Client: The target is hemoglobin from Bacteroidota: MEEIMKVLNYQPADVLDRYIDHPVSGMNQFFVDHPLHKSRAKLWELFQGWMHLASEPPDGEEMKDMLFFYNRLIEMMNLCYVLTQKNKKV

The starting nanobody, numbered sequentially along its chain, is: EVQLLESGGGEVQPGGSLRLSCAASGFTVSDYVMSWYRQAPGKQREWVSVIFSDGNTIYAESVKGRFTISRDNAKNTLYLQMSSLRAEDTAVYYCARLNPDELGIASTSWGQGTLVTVKP

Structure prediction before any mutation:
Amino acid sequence: MEEIMKVLNYQPADVLDRYIDHPVSGMNQFFVDHPLHKSRAKLWELFQGWMHLASEPPDGEEMKDMLFFYNRLIEMMNLCYVLTQKNKKV
Amino acid sequence: EVQLLESGGGEVQPGGSLRLSCAASGFTVSDYVMSWYRQAPGKQREWVSVIFSDGNTIYAESVKGRFTISRDNAKNTLYLQMSSLRAEDTAVYYCARLNPDELGIASTSWGQGTLVTVKP
Repeated sequence: MEEIMKVLNYQPADVLDRYIDHPVSGMNQFFVDHPLHKSRAKLWELFQGWMHLASEPPDGEEMKDMLFFYNRLIEMMNLCYVLTQKNKKV
Repeated sequence: EVQLLESGGGEVQPGGSLRLSCAASGFTVSDYVMSWYRQAPGKQREWVSVIFSDGNTIYAESVKGRFTISRDNAKNTLYLQMSSLRAEDTAVYYCARLNPDELGIASTSWGQGTLVTVKP
């Protein structure tokens, strides 16, 4: 536990302490508050917002990098959701 | 099947104008983020302009004020109106669609490109 806290943060947060022993419960609460399909749509909206409101228009390399990161976040979110479904008790 | 077919490229003198077209099929242009890219010989493909589904547009600084991206929803066609063309605008121009799939993963669909040559 202390090793995980060192990796996660130099200043631990109260919300993290609530879920550190039950991380999948924290993920599940996220999806209760933010259903998967809406979370995906919001992340796409944020990505478009970055393109639209950037103080300088992104060049091709910035666009490629941000699109790659967006896709990685989508993959992580999908995997987190799958994990919450697999850990439901019978 | 998604298809993007660019046209309107050609040779032009400096200061001239061209309008590029991208005929789209298999999807509705106004539902997606659509963009133009270009690639000069020996260089990386670079972003030129984008039009969002709500109609807002942004431009790379190098083309701002000279190029206008637009679409015609009745013809399902994306346009790039180019004016005040310069030698550095010489490139193959690509139409692109950026779309997330049913799992949220976004990818780019490309056309085959149309060559614009600005003579010195």

Consultant: Every structure and binding effect here is a computational prediction rather than a measurement.

Client: What do L103H, G104L and I105R do together in the binder's CDR3?

Consultant: Predicted affinity falls. Originally, the L103 and G104 backbones hydrogen-bond to target N78 and Y70 respectively, while I105 rests against target I74 and E75. The variant cannot be placed reliably, and no single mutation can be blamed. The starting design remains the template, the best so far.

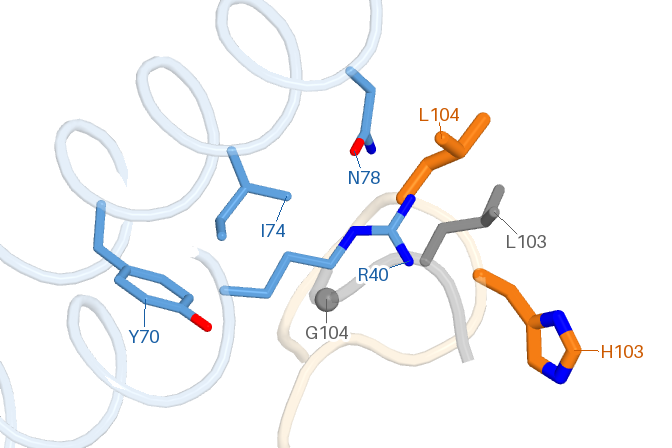
G104L and L103H are overlaid on the earlier pose, with old side chains gray, new ones orange, and target R40, Y70, I74 and N78 blue. Here and below, any dashes link polar atoms that lie close in one sampled model; some don't hold up in repeat predictions, and the text doesn't count them.

Client: What about F52Y in CDR2?

Consultant: It scores below the template. F52 lies against target M51 and H52. The added hydroxyl may be awkward to bury there, though the tyrosine's position is uncertain.

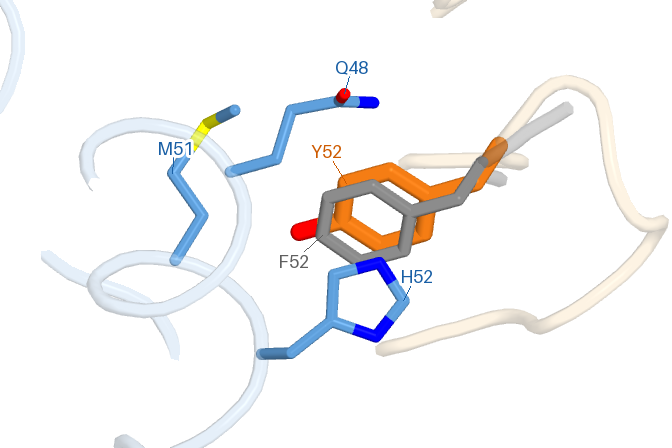
F52Y is shown with target Q48, M51 and H52.

Client: And L98Y in CDR3?

Consultant: That is predicted to be deleterious. L98 sits among the hydrophobic target residues W44, F47 and L67. No dependable binding geometry emerges for tyrosine, which may be too bulky.

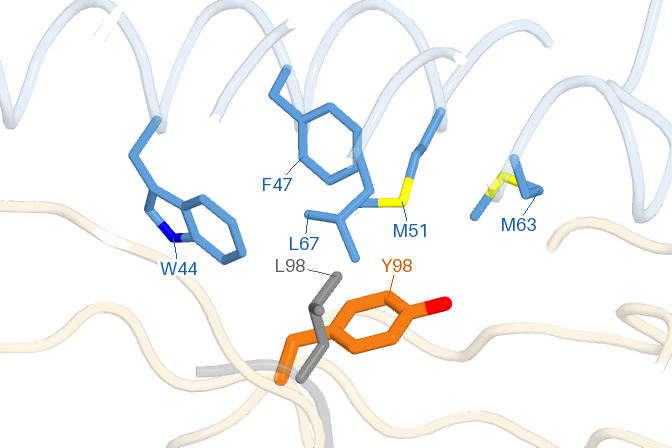
L98Y appears beside target W44, F47 and L67.

Client: How does A106H fare?

Consultant: The predicted effect is negative. Binder A106 nestles against target W44 and Y70, its backbone hydrogen-bonding to N71. Histidine's contacts are unresolved, but the site plausibly prefers something small.

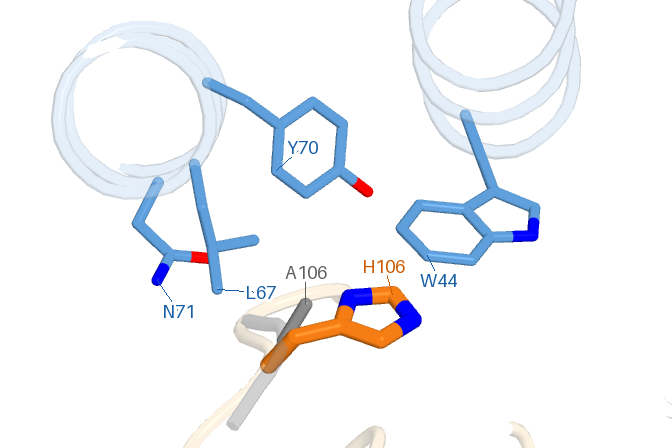
A106H is drawn with target W44, Y70 and N71.

Client: What does I105R do alone?

Consultant: It is predicted to be roughly neutral, so the template stays. Whether arginine replaces isoleucine's contacts with target I74 and E75 is unclear. The result suggests that the earlier triple variant suffers from its changes at 103 or 104.

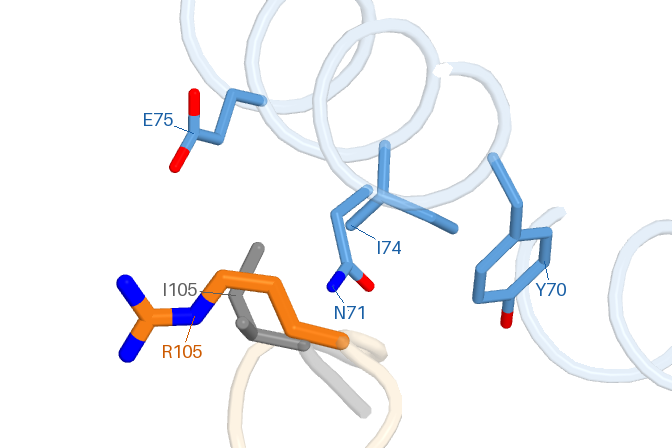
I105R is shown near target I74 and E75.

Client: Suppose S53T, I58K and I105Y are combined?

Consultant: Predicted affinity rises, and this becomes the template. In CDR2, I58 touches target M51, whereas K58 lies along target H52 and hydrogen-bonds to the backbones of H52 and A54. Carbonyls exposed at a helix end may suit lysine's amine. Y105 keeps the contacts with target I74 and E75 and adds N71, while binder L98 gains target M51. Neither residue at 53 makes a steady contact. The credit cannot be divided among the three.

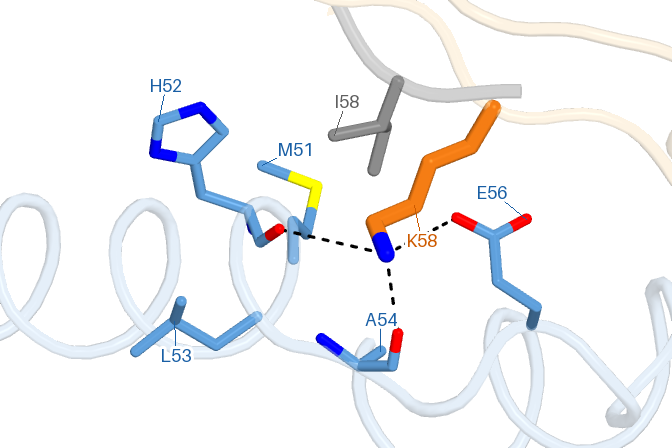
I58K appears with target M51, H52 and A54.

Client: What happens with T108Y in CDR3?

Consultant: It is predicted to be beneficial and is carried forward. Threonine has no lasting contact, but tyrosine reaches target L67, probably covering more hydrophobic surface. Binder A106 also picks up contact with target W44.

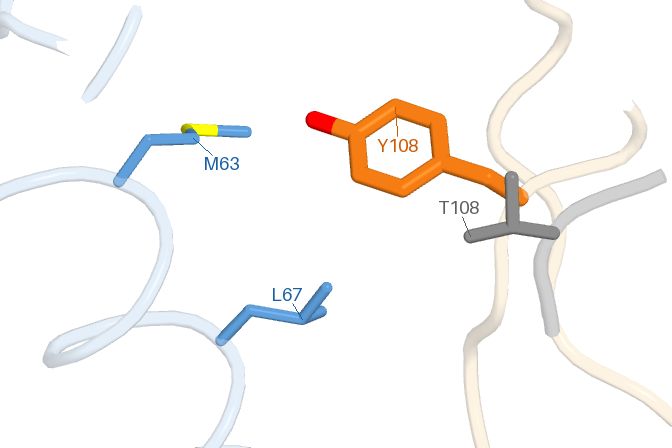
T108Y is drawn beside target M63 and L67.

Client: And F52G?

Consultant: This variant scores below the template. The ring's packing against target M51 and H52 gives way to a glancing contact with H52. Binder V33 and K58 now meet target M51, apparently without compensating.

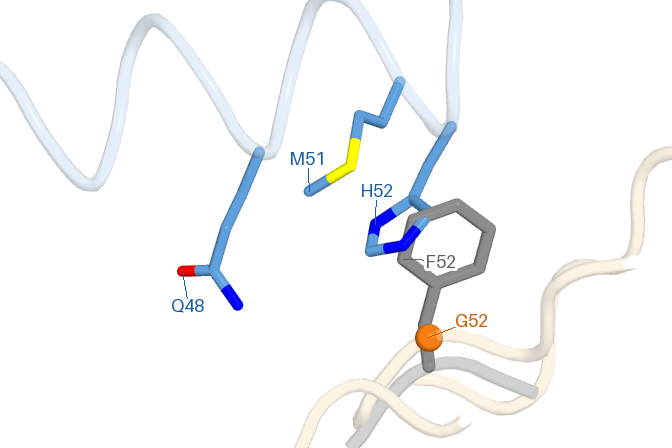
F52G is shown with target Q48, M51 and H52.

Client: How about K58S, L98I and G104M together?

Consultant: Predicted affinity falls sharply. In the template, K58 bonds to the backbone of target H52 and A54, L98 contacts target W44 and L67, and the G104 backbone bonds to target Y70. Three anchoring points change at once, and without a trustworthy model of the complex the cause stays open.

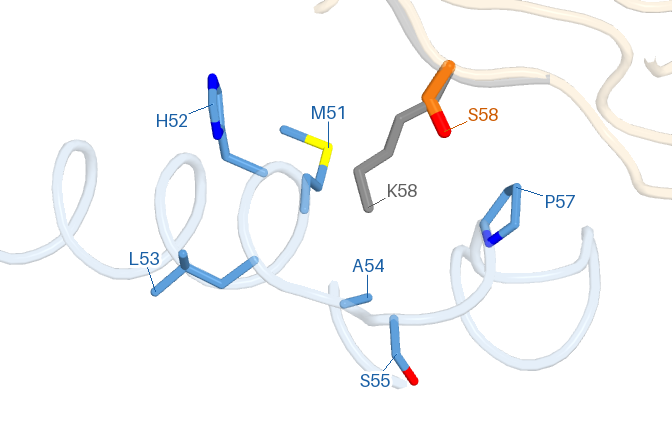
K58S is overlaid on the earlier pose near target M51, H52 and A54.

Client: What does N99G do in CDR3?

Consultant: The predicted effect is positive, making this the new template. Both residues only graze target W44, so direct contact does not explain it. Elsewhere, binder V33 gains packing against target W44, and binder T53 a hydrogen bond to target Q48. Glycine may let the loops settle more closely.

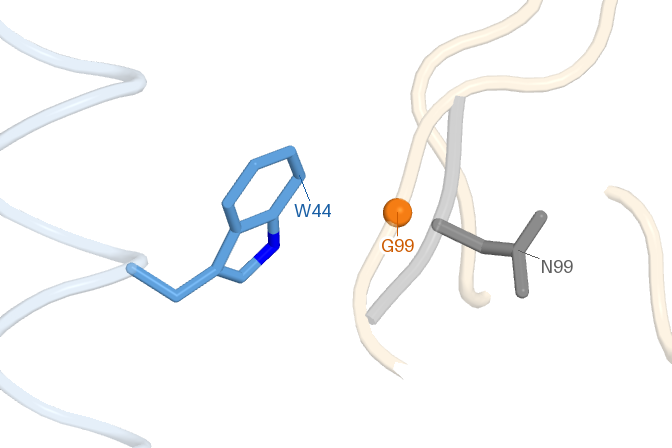
N99G appears next to target W44.

Client: And G99L with P100G and Y105F?

Consultant: That scores far below the template. L99 still only brushes target W44, and G100 loses most of proline's contact with it. F105 keeps tyrosine's packing but lacks its hydrogen bond to target N78. Binder V33, T53 and L98 also lose their respective contacts with target W44, Q48 and L67. An altered loop shape is plausible, but no mutation is isolated.

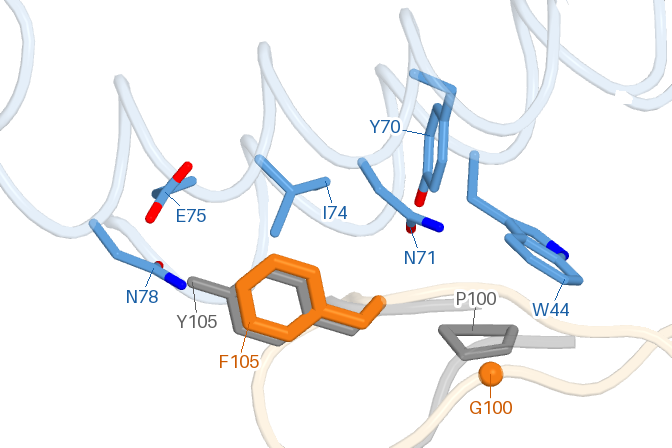
Y105F and P100G are shown with target W44, N71, I74, E75 and N78.

Client: What about P100D by itself?

Consultant: It is predicted to be strongly deleterious. Aspartate touches target W44 as proline does, although binder V33 loses its contact there. Those contacts hardly explain so large a drop. Proline's rigidity may matter, and a charge beside tryptophan may be costly to bury.

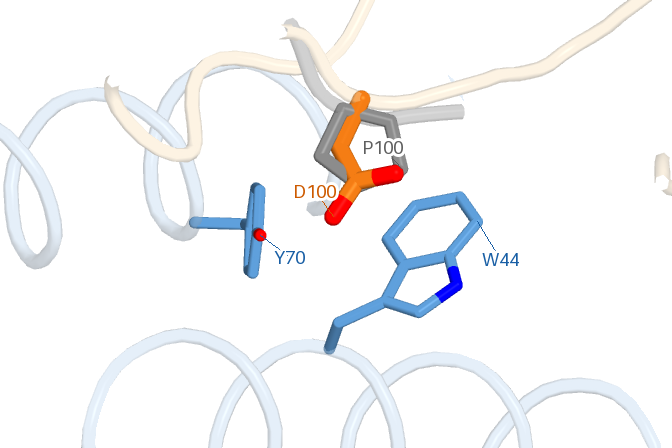
P100D is drawn with target W44 and Y70.

Client: How do D54S, Y105L and A106H fare together?

Consultant: The predicted effect is strongly negative. S54 gives up a faint contact with target H52, and L105 loses the bond to target N78. H106 keeps alanine's contacts and adds a hydrogen bond to target Y70, while binder N56 gains target H52. However, binder P100 leaves target W44, and the E102 and G104 backbones lose their bonds to target R40 and Y70. Histidine may displace the loop, consistent with its result alone, though the other mutations could contribute.

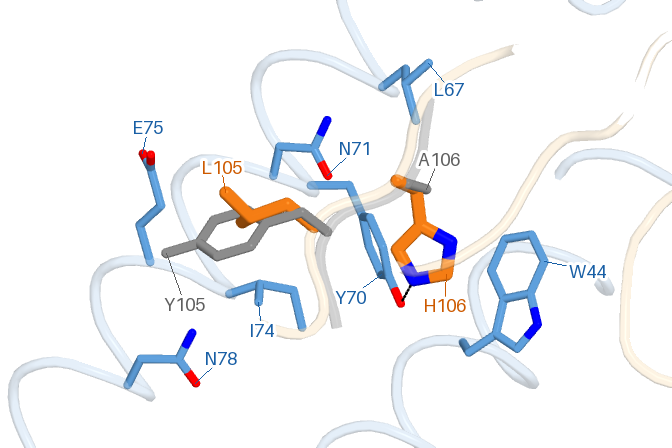
A106H and Y105L appear among target W44, Y70, N71 and N78.

Client: What is the result for G104Y?

Consultant: Predicted affinity falls. Tyrosine retains the backbone bond to target Y70 and adds packing against R40, A41, W44 and I74. Yet the backbones of binder E102 and L103 both lose their bonds to target R40, which seems to outweigh the added surface.

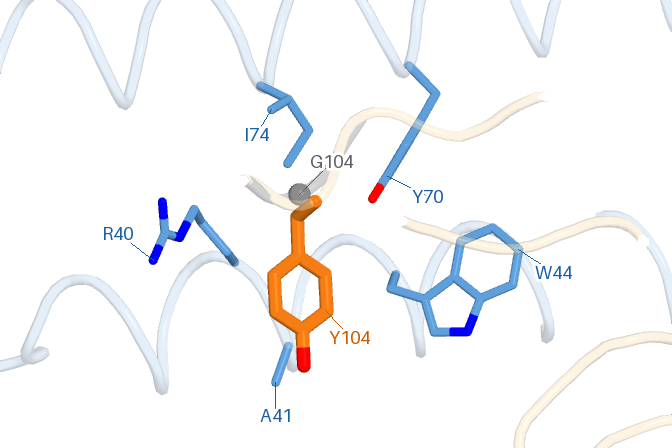
G104Y is shown with target R40, A41, W44, Y70 and I74.

Client: And Y105K?

Consultant: It is predicted to be deleterious. Lysine preserves the packing against target N71, I74 and E75 and forms a salt bridge with E75. But the bond to target N78 disappears, as does binder E102's bond to target R40. The charge pair appears to be a poor trade.

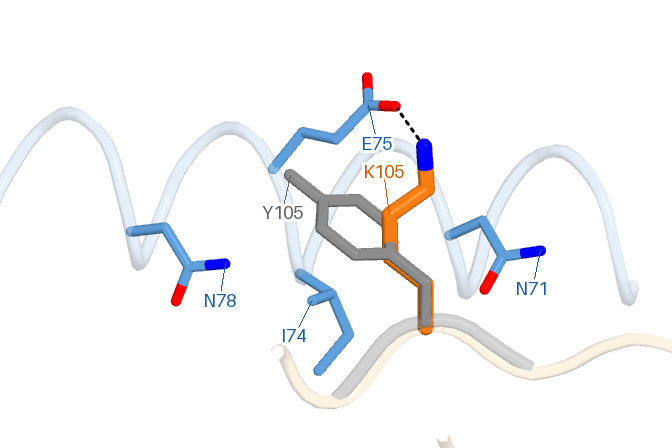
Y105K is drawn beside target N71, I74, E75 and N78.

Client: What about G99S, Y105I and Y108F?

Consultant: The combination scores below the template. F108 still meets target L67, and S99, like glycine, skims target W44. I105 lacks the bond to target N78, and the binder V33 and T53 contacts that accompany N99G vanish. Either loss could matter.

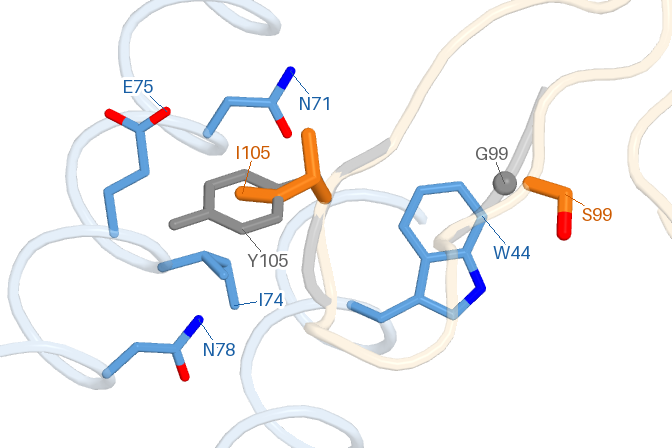
Y105I and G99S appear with target W44, N71, I74, E75 and N78.

Client: How does L103Y compare?

Consultant: Predicted affinity is about unchanged, and the template keeps leucine. Both residues bond to target R40 and N78 through the backbone, which may explain the tolerance. Binder N56 gains contact with target H52 to no evident benefit.

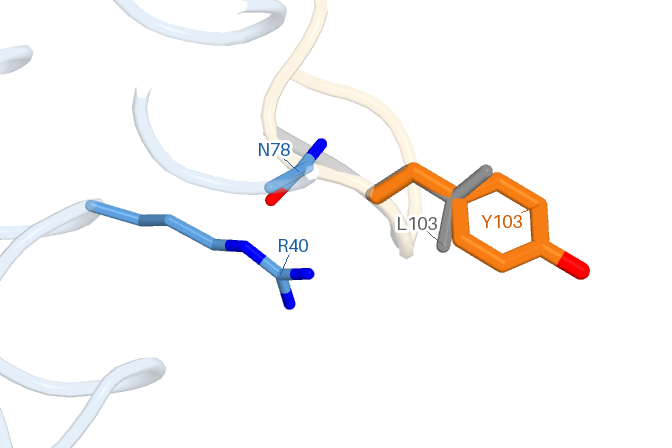
L103Y is shown near target R40 and N78.

Client: Which design is best overall?

Consultant: The one carrying S53T, I58K, N99G, I105Y and T108Y: EVQLLESGGGEVQPGGSLRLSCAASGFTVSDYVMSWYRQAPGKQREWVSVIFTDGNTKYAESVKGRFTISRDNAKNTLYLQMSSLRAEDTAVYYCARLGPDELGYASYSWGQGTLVTVKP

Its predicted affinity is far above the starting design's, and its interface is modelled with moderate confidence.

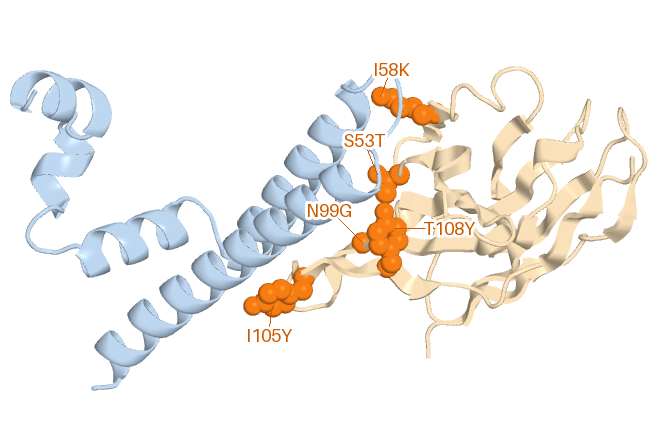
The whole complex shows the target in pale blue and the binder in pale orange, with side chains that differ from the start as orange spheres.

Client: So what does this target want from a binder?

Consultant: The predictions favor a CDR3 fitted closely to the target helices bearing W44 and Y70. On the binder, that means leucine at 98, proline at 100 and a small residue at 106 against target W44, with glycine at 99 and 104. Tyrosine at 105 combines packing with a bond to target N78, and tyrosine at 108 reaches target L67. Position 103 bonds through its backbone and accepts leucine or tyrosine.

In CDR2, they favor phenylalanine at 52 against target M51 and H52. The best design also has T53 bonding to target Q48 and K58 to the backbone at that helix's end, though neither mutation is assessed alone.

They disfavor bulk at binder 104 or 106, tyrosine at 52 or 98, removing the ring at 52, aspartate at 100 and lysine in place of Y105. Added contacts are not expected to pay when they cost CDR3 its backbone bonds to target R40.